# Fitting a helical minibinder to an importin surface

How can a binder cover exposed hydrophobic side chains while accommodating the acidic groups among them? That is the problem posed by this largely helical site on importin subunit beta-3-like, from Pentapetalae.

Target sequence: MVLGSFQDPHPRVRWEAINAIGQLSTDLGPDLQLQYHQRVLPALANAMDDFQNPRVQAHAASAVLNFSENCTPDILTPYMDGVVRKLLILLQNGKQLVQEGALTALASIADSSQVPPQLNLCDHIILL

Starting minibinder, 79 residues: NSESEEEEEEEEEEKLREVLKIFIKVAKNFVKDHNDEESFEIIKEIEDTLDDLTEEEAKRNIQIVFRLVARVHRKKRRR

Every structure and binding outcome here is computed rather than measured. Each mutant is built from and compared with the baseline, the best design so far. The binder meets the site with helices 1 and 3, and residues belong to it unless labelled as the target's.

## 1. F23L, F30H, V69N

Problem: What follows from F23L and F30H in helix 1, with V69N in helix 3?

Solution: The mutant is predicted to bind worse and is set aside. L23 keeps target L91 but loses target L103 and L106. H30 only grazes target T104, where phenylalanine covered target E100, L103 and T104, and N69 retains just target L103. Reduced hydrophobic coverage is a likely cause.

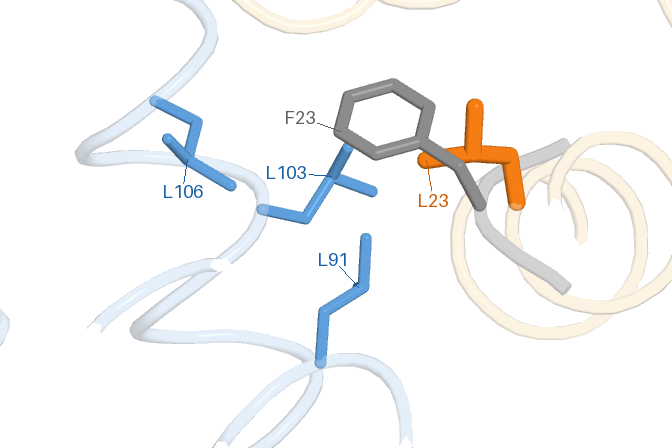
F23L is shown with the old side chain gray, the new one orange, and target L91, L103 and L106 blue. Dashes in these pictures mark polar contacts in a single prediction; the text counts only contacts that most of the models share.

## 2. K15Y, K59Y, I62V

Problem: How do K15Y, K59Y and I62V affect the starting design?

Solution: The modelled interface deteriorates. Y59 lies against target C122 and I126 but cannot keep lysine's salt bridge to target D123, which may explain the loss. Y15 merely brushes target Q92, and V62 has no lasting contact.

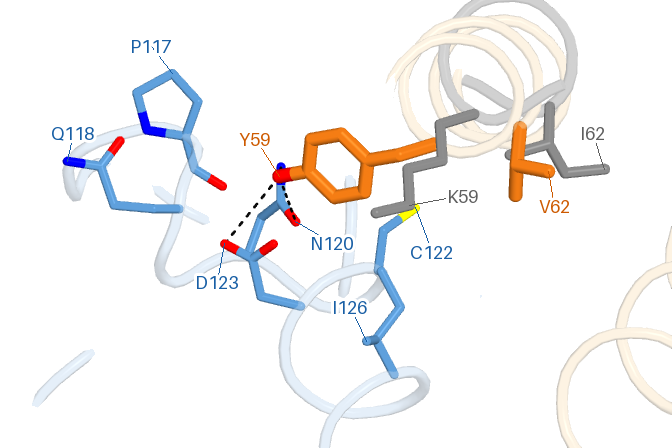
K59Y and I62V appear with target C122, D123 and I126.

## 3. I22A, K59V, R77Q

Problem: What happens with I22A, K59V and R77Q?

Solution: Together they are predicted to be deleterious. A22 no longer reaches target L91 and Q92, while uncharged V59 and Q77 give up salt bridges to target D123 and E69, respectively. Any of these losses could matter.

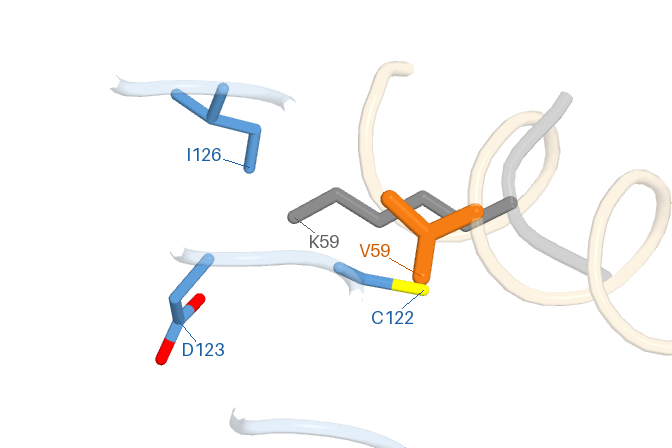
K59V is drawn with target C122, D123 and I126.

## 4. Q63M, F66L, A70Y

Problem: How does helix 3 respond to Q63M, F66L and A70Y?

Solution: This mutant is predicted to bind far better and becomes the baseline. Where alanine hardly reached target A107, Y70 covers target A107, S108 and D111 and hydrogen-bonds to target E69. M63 turns a marginal contact into packing against target Q114 and C122. L66 keeps target A107 and trades target A110 and L121 for L106. Fuller coverage probably helps, though no replacement can be credited alone.

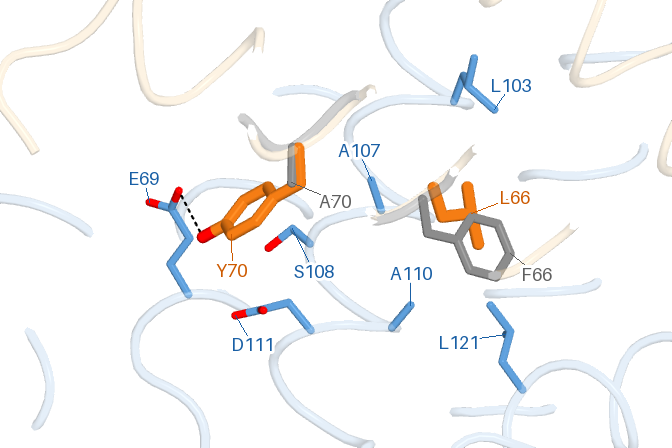
F66L and A70Y appear with target E69, A107, S108, A110, D111 and L121.

## 5. L16F, N29E, I62L

Problem: What do L16F, N29E and I62L do to this baseline?

Solution: By the model, the mutant is less likely to bind. F16 and L62 retain their respective partners, target I126 and C122. E29 loses faint contacts with target Q96 and E100, possibly through repulsion by the latter, but the contacts explain little.

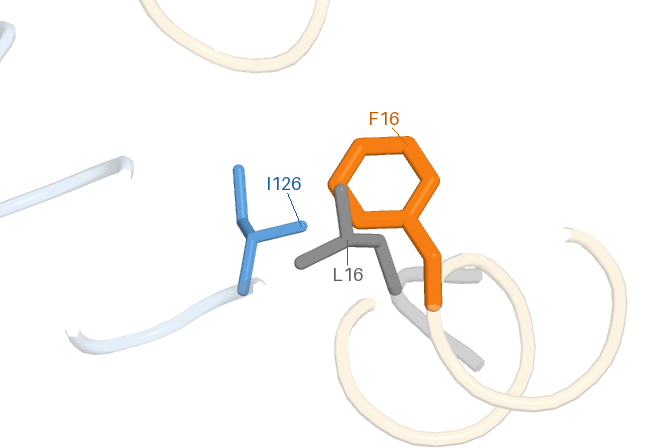
L16F is shown with target I126, the old binder overlaid on the new pose.

## 6. L16F, L66Q, Y70M

Problem: What if L16F comes with L66Q and Y70M?

Solution: The modelled interface deteriorates sharply. F16 adds target C122 and I125, but polar Q66 loses target L106, and M70 loses target D111 and the hydrogen bond to target E69. The bridge from K59 to target D123 also disappears. These losses seem to outweigh a new bridge from R74 to target D111.

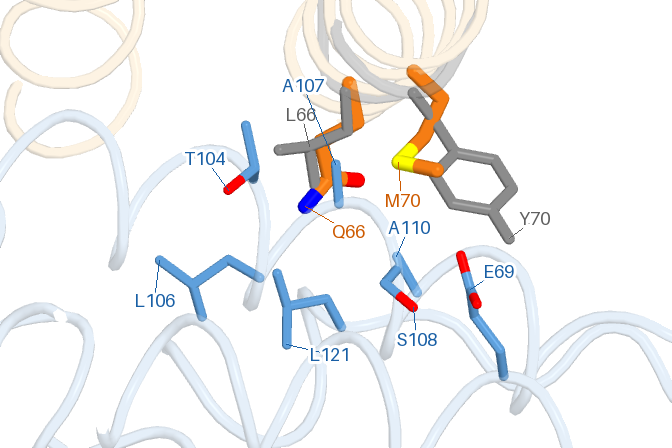
Y70M and L66Q are drawn with target E69, L106, A107 and S108.

## 7. V26S, V69S, Y70I, H73L

Problem: How does a mutant carrying V26S, V69S, Y70I and H73L fare?

Solution: It is predicted to bind worse. S26 keeps only target L91 and S69 only target L103, suggesting that small polar groups cover this patch poorly. I70 and L73 both meet target T104, while target E69 loses its hydrogen bond from position 70 and its salt bridge with binder R77.

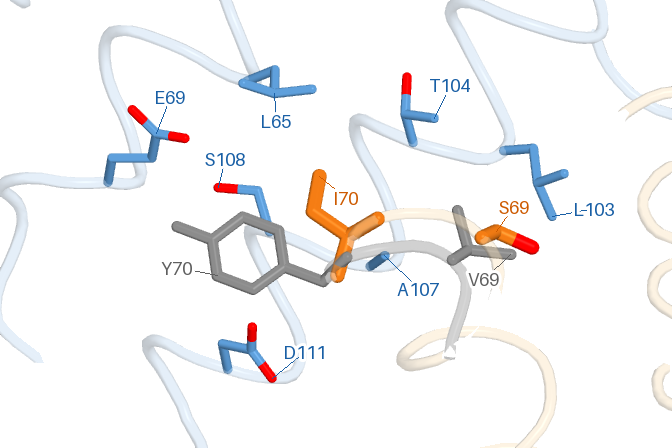
Y70I and V69S appear with target L65, E69, L103, T104 and A107.

## 8. E12P, K15I, K59I, Y70H

Problem: What is the effect of E12P, K15I, K59I and Y70H?

Solution: The set is predicted to be deleterious, plausibly through lost polar interactions. P12 still touches target I126, but I15 cannot reproduce lysine's hydrogen bonds to the backbone of target I126 and L128. I59 drops the bridge to target D123, and H70 no longer reaches target E69.

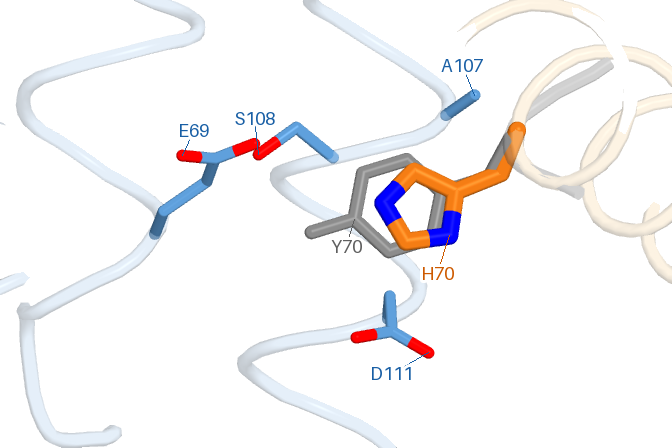
Y70H is shown with target E69, A107, S108 and D111.

## 9. K15Q, F23Y, D33N, E55L

Problem: Where do K15Q, F23Y, D33N and E55L lead?

Solution: The mutant is far less likely to bind, by the model. Q15 loses the backbone hydrogen bonds, and Y23 exchanges target L103 for I125, perhaps because its hydroxyl suits the leucine-rich patch poorly. L55 is out of contact. N33 removes a negative charge near target E100, apparently without compensating.

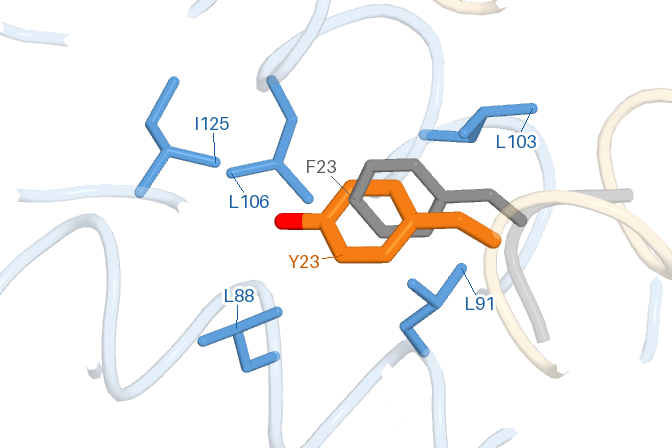
F23Y appears with target L88, L91, L103, L106 and I125.

## 10. K15I, F23Y, I62G

Problem: What if F23Y is combined with K15I and I62G?

Solution: This mutant is predicted to bind far worse. Y23 retains target L103 but leaves target L88, L91 and L106. I15 lacks the backbone hydrogen bonds, and G62 loses target C122. Glycine may also loosen helix 3.

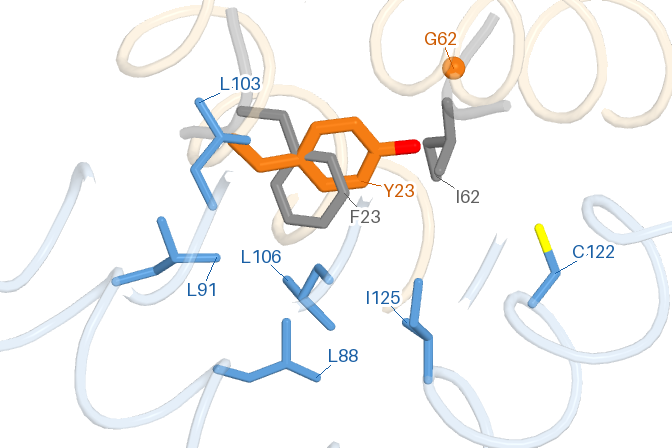
F23Y and I62G are drawn with target L88, L91, L103, L106 and C122.

## 11. D33K, R67K, Y70L, K76E

Problem: What comes of D33K, R67K, Y70L and K76E?

Solution: The modelled interface improves, making this the baseline. D33 faced a like charge in target E100, whereas K33 forms a salt bridge with it. L70 gives up target E69 but still covers target A107, S108 and D111, and binder R74 gains a bridge to target D111. Positions 67 and 76 remain out of contact. Better charge pairing is a reasonable explanation, although no mutant isolates it.

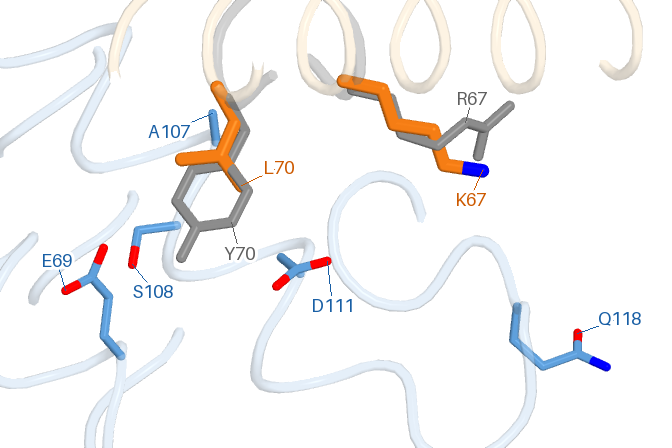
Y70L and R67K appear with target E69, A107, S108, D111 and Q118.

## 12. F23I, H34Y, I64T

Problem: How does this baseline take F23I, H34Y and I64T?

Solution: The replacements are predicted to be roughly neutral and are not kept. I23 only skims target L91 and L103, and positions 34 and 64 have no steady partners. New packing by L16, V19 and F30 may offset the missing ring.

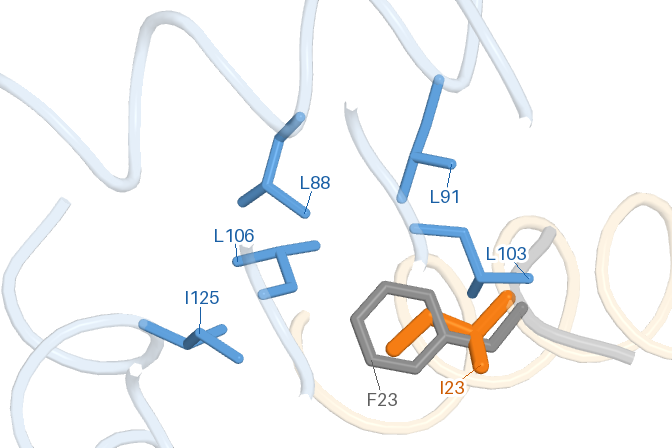
F23I is shown with target L88, L91, L103 and L106.

## 13. E12A, N61G, K75R

Problem: What results from E12A, N61G and K75R?

Solution: Predicted binding is about the same, so the baseline stays. A12 touches target I126 as glutamate did, and positions 61 and 75 remain out of contact. K15 loses its hydrogen bond to target L128 at no evident cost.

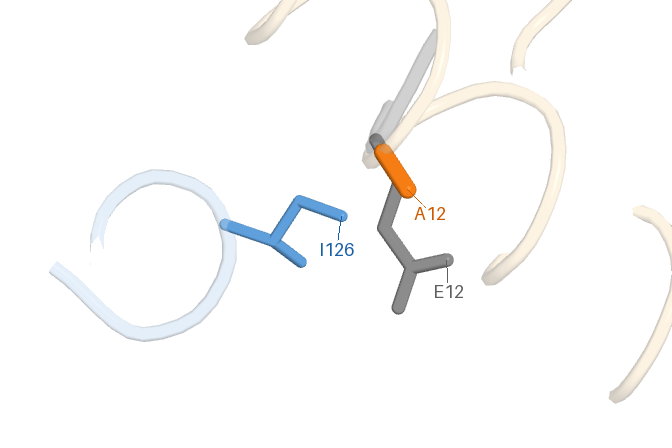
E12A is drawn with target I126.

## 14. V19P, K21R, T49K

Problem: How do V19P, K21R and T49K play out?

Solution: The mutant is predicted to bind worse. P19 swaps target I125 for L128 and gains a backbone hydrogen bond to target Q92, but binder E12 and L16 both leave target I126. Positions 21 and 49 have no steady partners. Proline may distort helix 1.

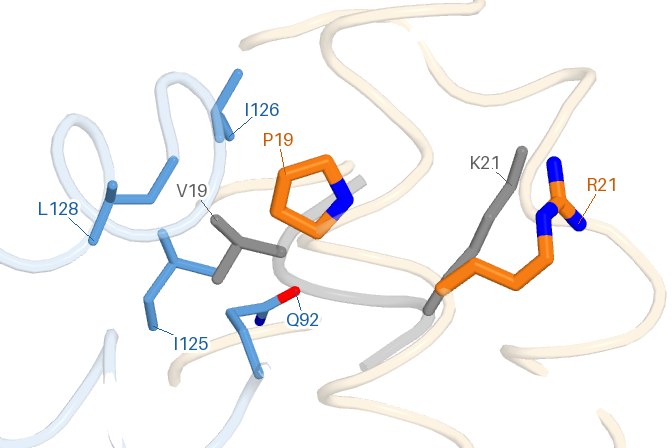
V19P and K21R appear with target Q92, I125, I126 and L128.

## 15. E55D, I62V, V69I

Problem: What do E55D, I62V and V69I bring?

Solution: They are predicted to be strongly deleterious. D55 loses a faint contact with target I126, V62 keeps target C122, and I69 adds target A107. Binder E12, K15 and F23 lose some contact, but these shifts do not readily explain so large a drop.

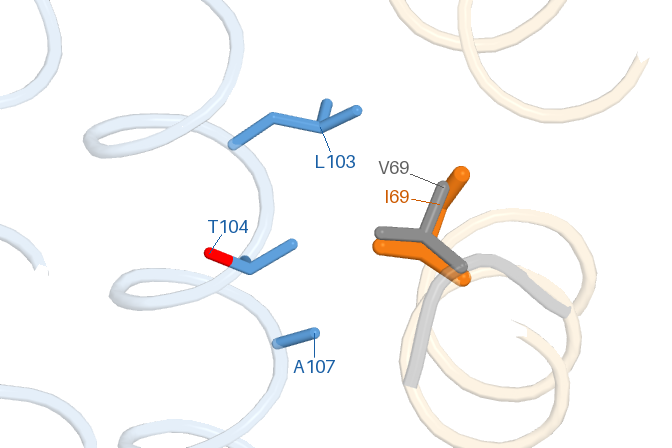
V69I is shown with target L103, T104 and A107.

## 16. K15I, V19F, L70N, R77L

Problem: What happens under K15I, V19F, L70N and R77L?

Solution: The modelled interface deteriorates. F19 adds target L88, Q92 and L128, but I15 forfeits the backbone hydrogen bonds and N70 loses target S108. The bridges from positions 77 and 59 to target E69 and D123 also vanish. Extra packing apparently cannot replace these polar links.

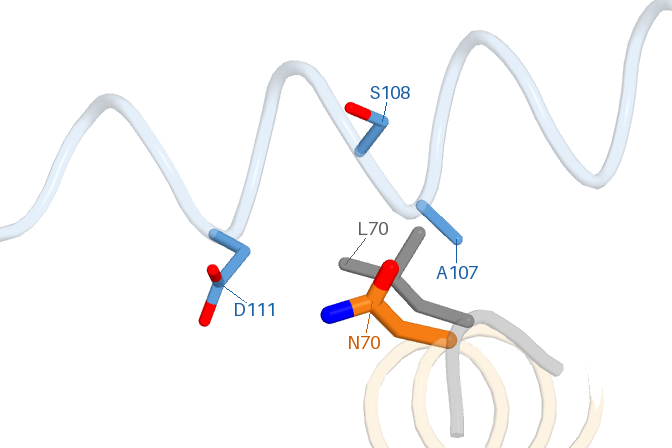
L70N appears with target A107, S108 and D111.

## What the predictions favor

The best design overall is mutant 11, predicted to bind far better than the start. It carries D33K, Q63M, F66L, R67K, A70L and K76E.

Final sequence: NSESEEEEEEEEEEKLREVLKIFIKVAKNFVKKHNDEESFEIIKEIEDTLDDLTEEEAKRNIMIVLKLVLRVHRKERRR

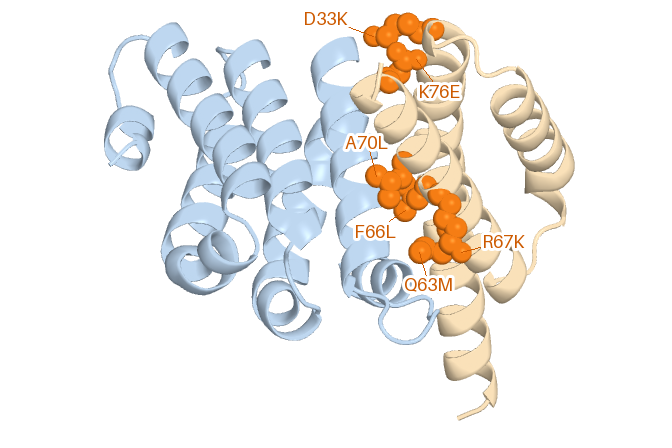
The final complex shows the target in pale blue and the binder in pale orange, with side chains that differ from the start as orange spheres.

Because replacements come in groups, preferences at single positions are inferences. The predictions favor a hydrophobic face, with I22, F23 and V26 around target L91, and F30, L66 and V69 along the target helix spanning E100 to A107. They also favor I62 and M63 against target C122, and leucine or tyrosine at position 70 over target A107, S108 and D111.

Around that face, they favor positive side chains: K33 for target E100, K59 for target D123, R74 and R77 for target D111 and E69, and K15 for the backbone near target I126. They disfavor removing these polar links, adding proline or glycine at helical contact positions 19 and 62, and making the hydrophobic face more polar, including with tyrosine at position 23.